# Tuning a nanobody against translation initiation factor 2 beta

The target is translation initiation factor 2 subunit beta from the DPANN group, possibly a single domain of it: MDEYEKFLKRAQDKLPKDRLNKDRFVMPKLSSFIEGNKTVIKNIDDIAKTIRRDANHLIKFMAAELASQGVRSGMIITFIGKFPNSLANKKLEKYVVMFVLCPTCKKPDTTIIKIGRISFIKCEACGAKNPIV

The starting binder is a nanobody: QVKLQESGGGLVQPGESLTLSCAVSVRLSSIILAGWYRQAPGKQREMVASILSDGSATYLDSVKGRFTVSRDNTKNTVKLQMNSLKPEDTAIYYCNAIEFRRGYRYDYWGQGTQVTVSS

Folding the sequences together gives this model.
């Protein structure tokens, strides 16, 4: 066993004694309302800043999850269809779990990096790099 | 207090199957992400499979096609079906669950269950 492997083993082998980790985290929330046959979201850019992600990536994800098209007008994004605020927020929660939480330590202090053709979630808390498919 | 209890581990031959089960003491519908991690001696812990509350699953590349994660909200269980087991799958397997509530992220772990695939 080389020194590098021993160091990684020691740093990453710890399981919490009480088997519970609890950290302060406020899940971001969309501000949305229905107008006719459309759903209007006013704070998508603020959310993207909070989670340190590209707003367009988040918008494309939301469009796919809602099976809709997103049209941006200034700071407002409009989706075709009547989507309750609760549904839109469930899709945002899915985005955070899939793209923002570190798969290794589950903390949200992450960024997206690209190495060659592969994108990775890089965790600033534990240093892990996890590929995104 | 939330408890995760794994069962179903054991000693098997290569190519055999095992089903791991995780009993969750709270309503599973409140768990946004559940899954399985494994750790072999001398290796770092790695995510094996995870499943969202909507049923969407993600797998470690080396187990994709062989392992299937599922959740049963009625029975409050998360299962891992492990087919075509290989010696490299030998590890302690841990159930994990994530909940967001009251401004906190709760990260729950089970005690682990040993899976040994002999050669």
């Amino acid at each position: 066993m080389d020194e590098y492997e021993k160091f990684l083993k020691r740093a990453q082998d710890k399981l919490p004694k009480d088997r519970l980790n609890k950290d302060r985290f406020v899940m971001p929330k969309l501000s949305s309302f229905i107008e006719g046959n459309k759903t209007v979201i006013k704070n998508i850019d603020d959310i993207a800043k909070t989670i340190r992600r590209d707003a367009n990536h988040l918008i494309k994800f939301m469009a796919a999850e809602l099976a809709s098209q997103g049209v941006r007008s200034g700071m407002i994004i409009t989706f075709i269809g009547k989507f309750p605020n609760s549904l839109a927020n469930k899709k945002l929660e899915k985005y955070v779990v899939m793209f923002v939480l570190c798969p290794t330590c589950k903390k949200p202090d992450t960024t997206i990096i690209k190495i060659g053709r592969i994108s990775f979630i890089k965790c600033e808390a534990c240093g892990a790099k996890n590929p995104i498919v | 207090q939330v408890k995760l209890q794994e069962s179903g581990g054991g000693l098997v031959q290569p190519g055999e199957s095992l089903t791991l089960s995780c009993a969750v003491s709270v309503r599973l519908s409140s768990i946004i992400l559940a899954g399985w991690y494994r750790q072999a001696p001398g290796k770092q812990r790695e995510m094996v499979a995870s499943i969202l509350s909507d049923g969407s699953a993600t797998y470690l590349d080396s187990v994709k096609g062989r392992f299937t994660v599922s959740r049963d909200n009625t029975k409050n269980t998360v299962k891992l079906q492990m087919n075509s087991l290989k010696p490299e799958d030998t590890a302690i397997y841990y159930c994990n669950a994530i909940e967001f509530r009251r401004g906190y992220r709760y990260d729950y772990w089970g005690q682990g269950t040993q899976v040994t695939v002999s050669s």

The site has a helical part, where the target's Val97 and Met98 lie beside the charged Glu93 and Lys94, and two loop stretches, around Lys22 to Met27 and Leu101 to Lys106. The nanobody's CDR1 and CDR2 loops face the helix, while CDR3 runs along the target's loops. Numbering is sequential along each chain and follows no antibody scheme.

All structures and changes in binding here are predicted, not measured. Each variant is made from, and compared with, the best design so far, called the parent.

## CDR1 and CDR3 around the target's Lys106

With Leu33Tyr in CDR1 and Tyr104Phe and Arg105Lys in CDR3, the prediction is that the binder may well hold the target more avidly. Tyr33 keeps leucine's contact with the target's Val97 and adds a hydrogen bond to its Lys106. Phe104 stays against the target's Lys22, trading its other contacts for Val26. Lys105 preserves a salt bridge to the target's Asp23 while shedding arginine's close approach to the like-charged Lys107.

The pose shifts too, so no single mutation can take the credit. All three carry forward.

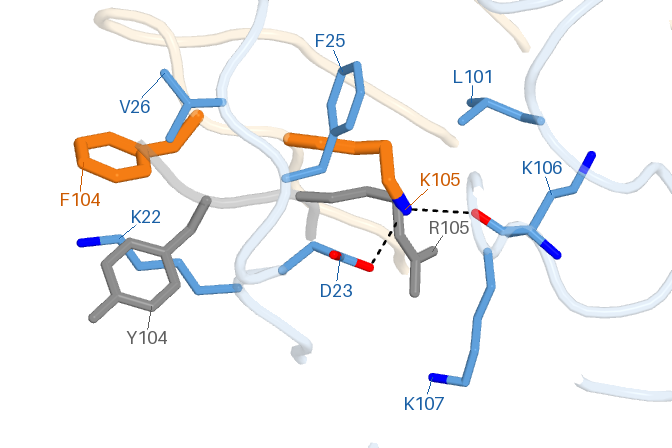
Arg105Lys and Tyr104Phe, with old side chains in gray and new ones in orange, near the target's Lys22, Asp23, Val26 and Lys106 in blue. Dashes in these pictures mark polar contacts in a single prediction; only those that persist from model to model count as bonds in the text.

Checked in silico, Tyr33Gly with the CDR3 mutations Asn96Leu and Tyr108Lys looks like a major downgrade. No reliable pose emerges. Glycine removes the side chain that reaches the target's Val97 and Lys106, and Lys108 replaces a ring resting on its Leu20, while the original Asn96 only grazes the target. Either lost ring could matter.

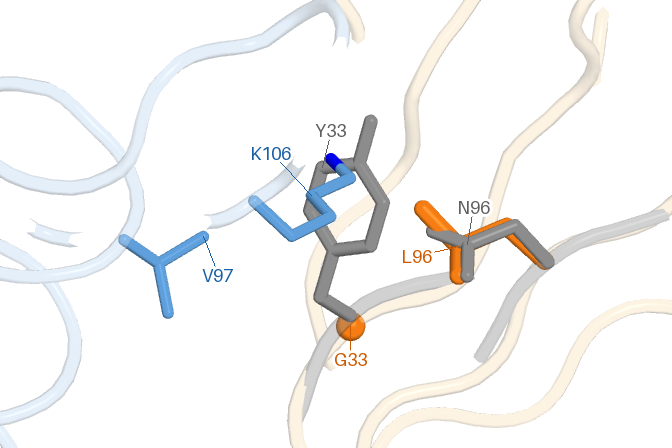
Tyr33Gly and Asn96Leu, laid onto the parent's pose beside the target's Val97 and Lys106.

## From CDR2 across to CDR3

Per the model, binding after Ser56Asp in CDR2 moves sharply downward. In this parent, Ser56 only brushes the target's Lys94. An acid beside a lysine seems a natural match, yet the variant cannot be placed with confidence, and the contacts do not explain why.

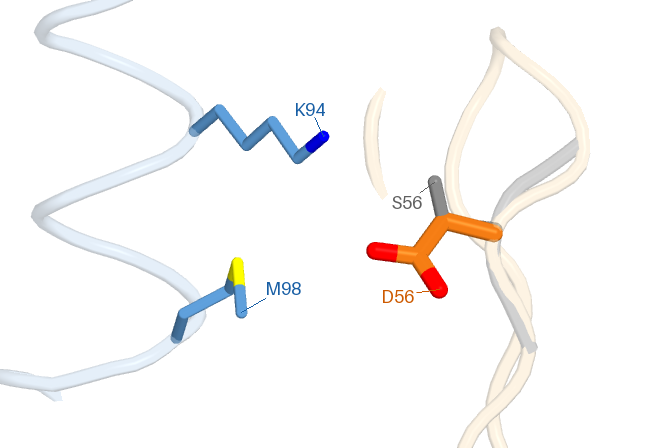
Ser56Asp, overlaid on the parent's pose near the target's Lys94 and Met98.

If Tyr33Arg, Phe100Ala and Tyr108Leu are made, binding is expected to be much poorer. Three aromatic rings go at once, and no convincing pose remains. The parent's Phe100 lies against the target's Phe25, Met27, Glu93 and Val97, a surface that alanine is too small to cover. Arg33 may also bring a positive charge too near the target's Lys106.

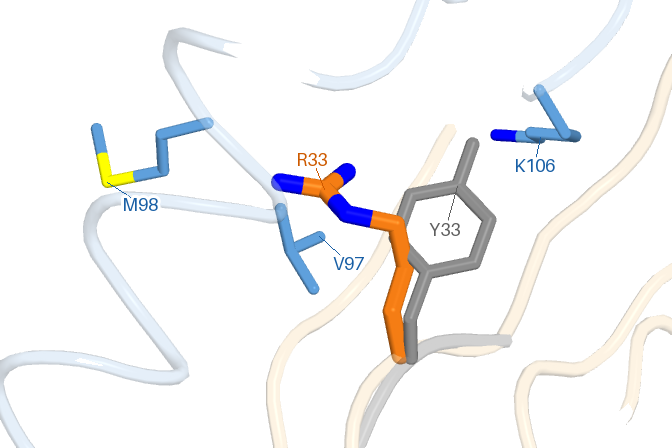
Tyr33Arg, placed on the parent's pose by the target's Val97, Met98 and Lys106.

The Lys105Trp variant is predicted to be a far weaker binder than the parent. Lys105 forms a salt bridge with the target's Asp23, lies along its Phe25 and Leu101, and hydrogen bonds to the backbone of its Lys106. Tryptophan is bulky and uncharged, and yields no dependable pose, which suggests that this spot needs a slender, positive side chain.

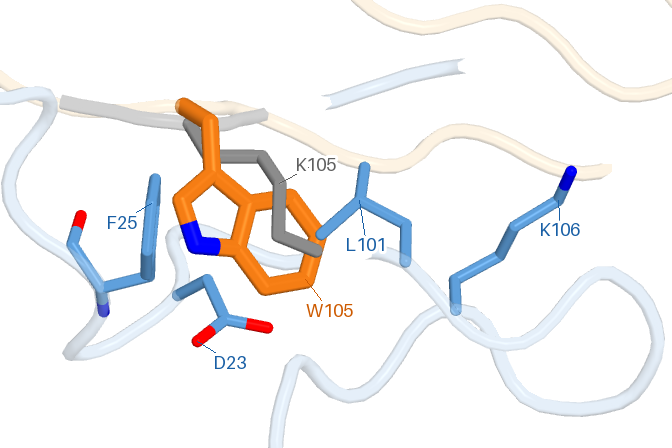
Lys105Trp, laid onto the parent's pose among the target's Asp23, Phe25, Leu101 and Lys106.

## The target's helix and Lys22 loop

With Leu52Phe in CDR2, the modelled binder may well grip the target more tightly. Leucine touches the target's Lys94 and Met98, and the larger ring reaches Val97 as well, probably covering this nonpolar patch more fully. As the pose shifts, the binder's Asp54 gains a salt bridge to the target's Lys91, and Ser56 a hydrogen bond to its Lys94, though some packing is lost elsewhere. This becomes the parent.

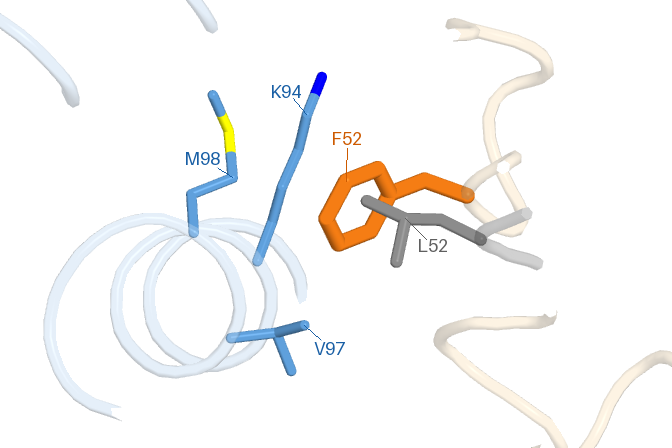
Leu52Phe against the target's Lys94, Val97 and Met98.

In silico, Phe52Leu with Phe104Met and Tyr108Arg looks like a downgrade. Leu52 gives up the target's Val97, Met104 moves from its Lys22 to Arg24, and Arg108 loses tyrosine's contact with its Asn21. The newly gained polar contacts of CDR2 disappear too. Undoing the previous mutation probably accounts for part of the drop.

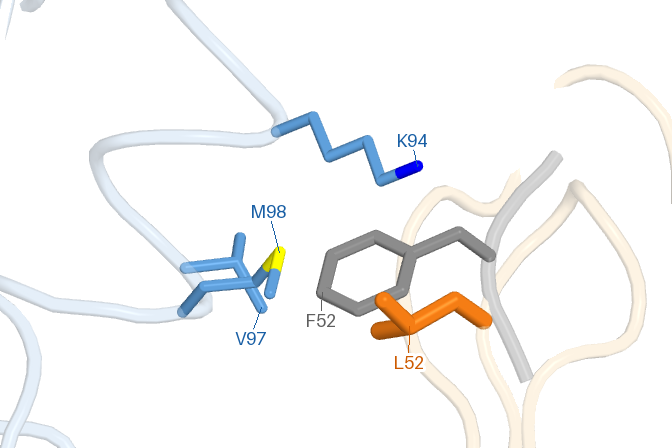
Phe52Leu beside the target's Lys94, Val97 and Met98.

After Thr58Ser, Phe104Tyr and Asp107Gly, computed binding moves neither up nor down. Position 58 in CDR2 hardly reaches the target, and either ring at 104 rests on the target's Lys22. Gly107 loses contact with the target's Lys106 but keeps a backbone hydrogen bond to its Asn21, which needs no side chain. The parent stays.

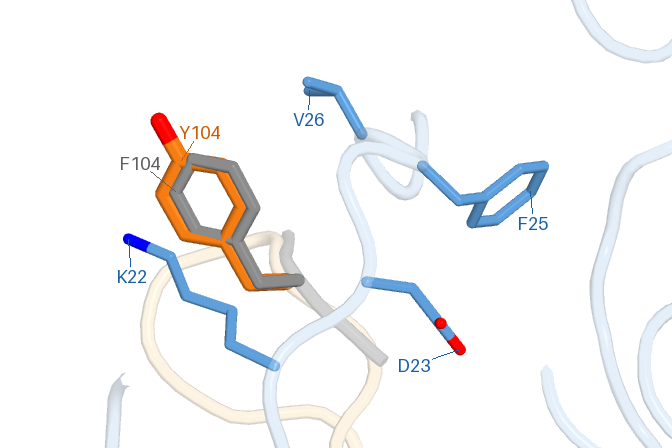
Phe104Tyr, with the parent laid onto the new pose, near the target's Lys22, Asp23, Phe25 and Val26.

## CDR3 between helix and loops

If Ile32Val, Asn96Phe and Phe100Trp are made, predicted binding is far poorer. The shorter Val32 in CDR1 nearly loses the target's Glu93, while Phe96 settles against its Lys106. Trp100 keeps most of phenylalanine's partners, but both it and the binder's Ile98 lose the target's Val97. Looser packing on the helix may be the cause, though the three mutations cannot be separated.

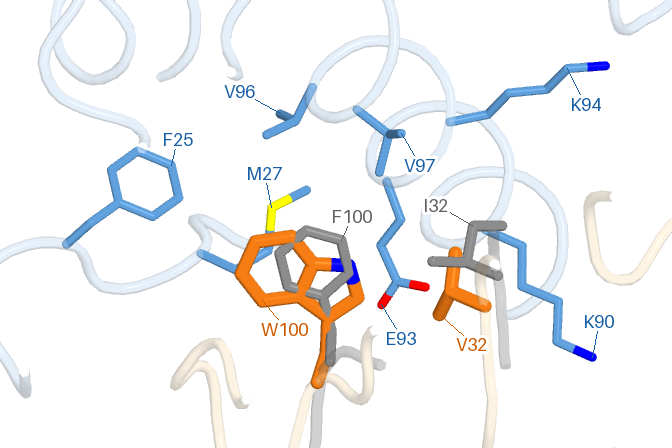
Phe100Trp and Ile32Val with the target's Phe25, Met27, Glu93, Val96 and Val97.

The Glu99Arg variant is predicted to bind much like the parent. Neither side chain makes lasting contact with the target, which probably explains why reversing a charge in CDR3 matters so little here. It is not kept.

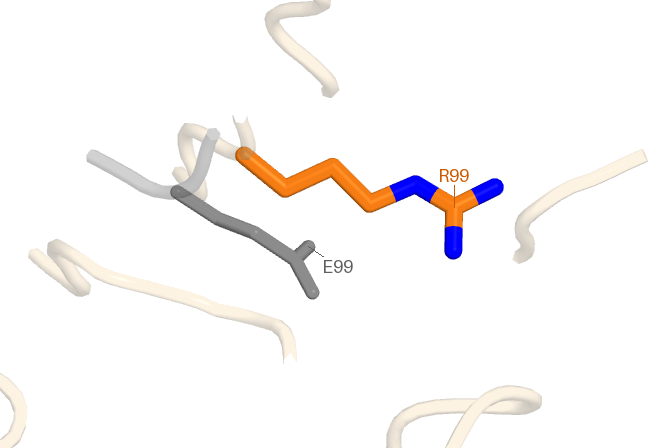
Glu99Arg, with no target residue close enough to draw.

Checked computationally, Asn96Val with Ile98Asp and Phe104Ser looks like a severe downgrade. No trustworthy pose is found. The parent's Ile98 nestles against the target's Val97, Leu101 and Lys106, and burying an acid there is likely to be costly despite the nearby lysine. Ser104 also removes the ring that lies on the target's Lys22.

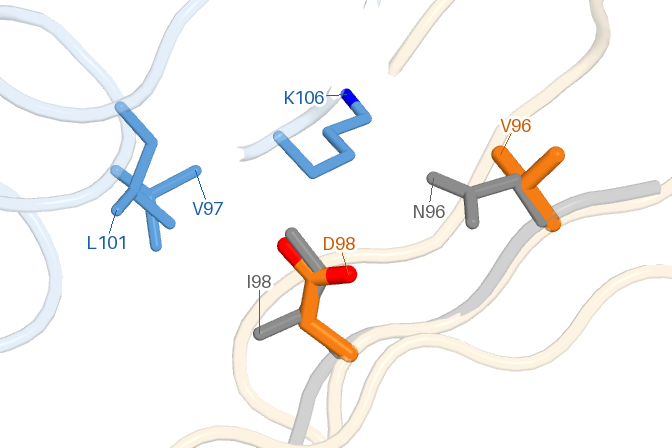
Ile98Asp and Asn96Val, overlaid on the parent's pose by the target's Val97, Leu101 and Lys106.

Per the model, Phe52Tyr, Ile98Phe and Tyr106Gln together move binding downward. Phe98 keeps isoleucine's partners, but in the shifted pose both Tyr52 and Phe100 lose the target's Val97. Gln106 gives up tyrosine's contacts with the target's Asn21 and Lys22. A new salt bridge from the binder's Asp107 to the target's Lys106 apparently does not compensate.

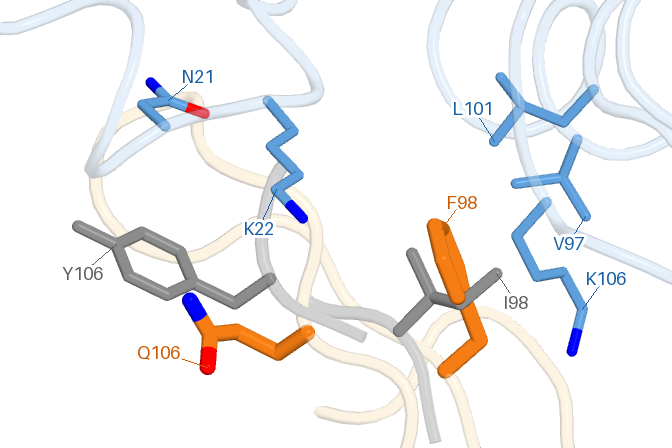
Ile98Phe and Tyr106Gln near the target's Asn21, Lys22, Val97, Leu101 and Lys106.

If Arg102Glu is made, binding is expected to be comparable. Like position 99, this CDR3 position has no consistent partner on the target with either charge. A few contacts appear elsewhere, including Lys105 against the target's Asp23, but the parent stays.

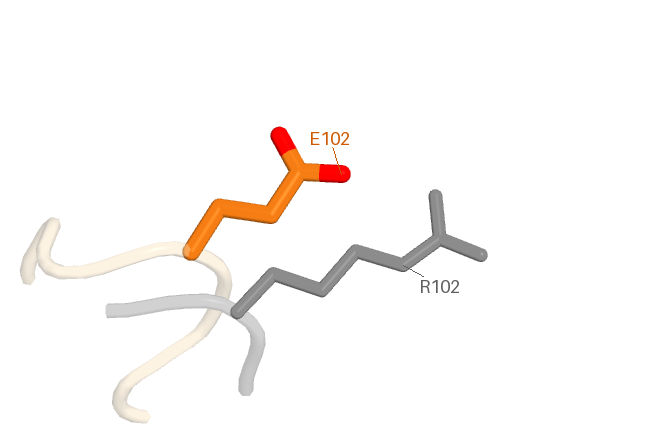
Arg102Glu, with no target residue near enough to show.

## The rim and centre of the interface

The variant with Ser56Asp, Phe104Tyr and Tyr108Ala is predicted to be a stronger binder than the parent. Asp56 turns a hydrogen bond with the target's Lys94 into a salt bridge, Tyr104 touches its Val26 as well as Lys22, and Ala108 lets go of its Asn21. All three carry forward.

Ser56Asp alone fares very badly in the earlier, Leu52 parent. The pose that comes with Phe52 may position the acid better, but the two accompanying mutations could also make the difference.

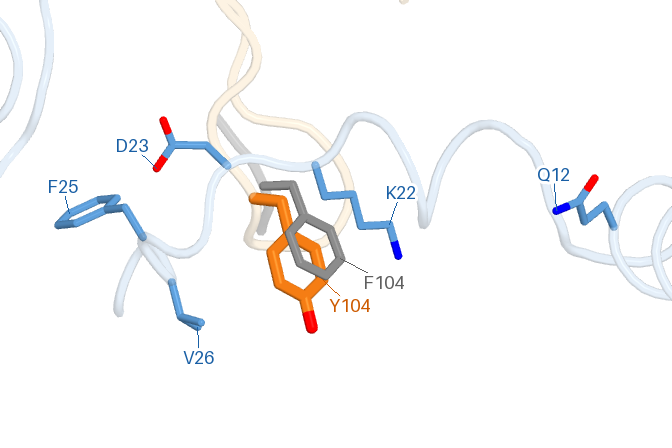
Phe104Tyr beside the target's Lys22, Asp23, Phe25 and Val26.

With Ile32Val, Phe52Tyr and Phe100Tyr, the model suggests the binder may well hold on far less avidly. Val32 and Tyr52 both touch the target's helix in the shifted pose. Tyr100, however, hydrogen bonds to the backbone of the target's Phe25 and Met27 and leaves its Glu93, Val96 and Val97. The added hydroxyl may draw the ring away from the helix, although no variant tests it alone.

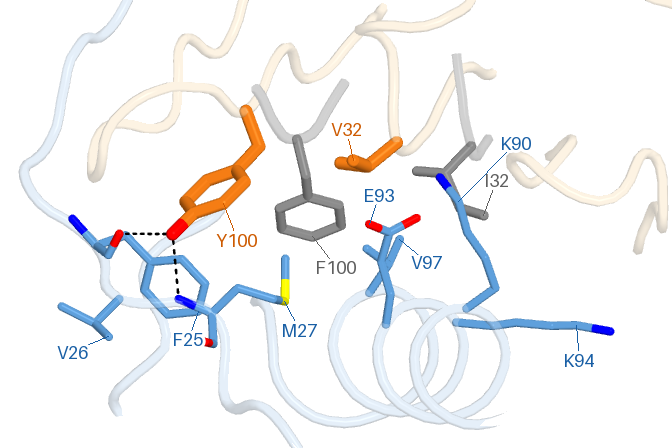
Phe100Tyr and Ile32Val among the target's Phe25, Met27, Glu93 and Val97.

## The whole interface

The best design carries Leu33Tyr, Leu52Phe, Ser56Asp, Arg105Lys and Tyr108Ala, with position 104 back at tyrosine. It is predicted to bind far better than the starting nanobody, and its interface is modelled with confidence.

Its sequence is: QVKLQESGGGLVQPGESLTLSCAVSVRLSSIIYAGWYRQAPGKQREMVASIFSDGDATYLDSVKGRFTVSRDNTKNTVKLQMNSLKPEDTAIYYCNAIEFRRGYKYDAWGQGTQVTVSS

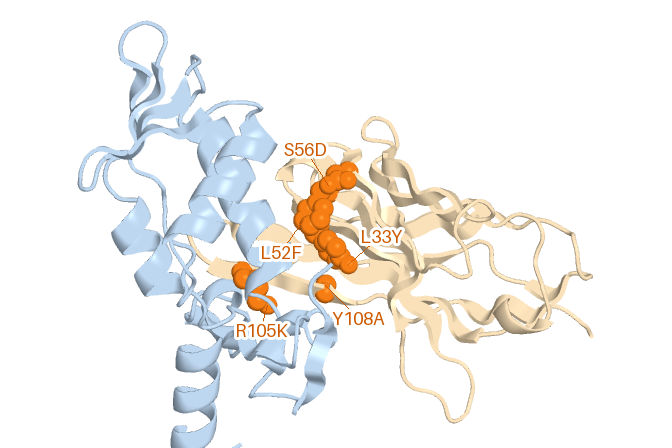
The final complex, with the target in pale blue, the binder in pale orange and side chains that differ from the start as orange spheres.

## What this target wants

The predictions favor a hydrophobic cluster around the target's Val97, built from the binder's Tyr33, Phe52, Ile98 and Phe100, with Ile32 alongside on the helix. They also favor polar partners at its edges: Tyr33 and framework Tyr37 for the target's Lys106, a slender cation at 105 for its Asp23, and acids in CDR2 for its Lys91 and Lys94, though the value of Asp56 depends on context. Either phenylalanine or tyrosine suits binder position 104, and positions 99 and 102 tolerate charge reversal.

The predictions argue most directly against tryptophan at binder position 105. On the less certain evidence of combined mutations, they also discourage removing the ring at 33, shortening Ile32, adding a hydroxyl at 52, placing an acid at 98 or replacing Phe100.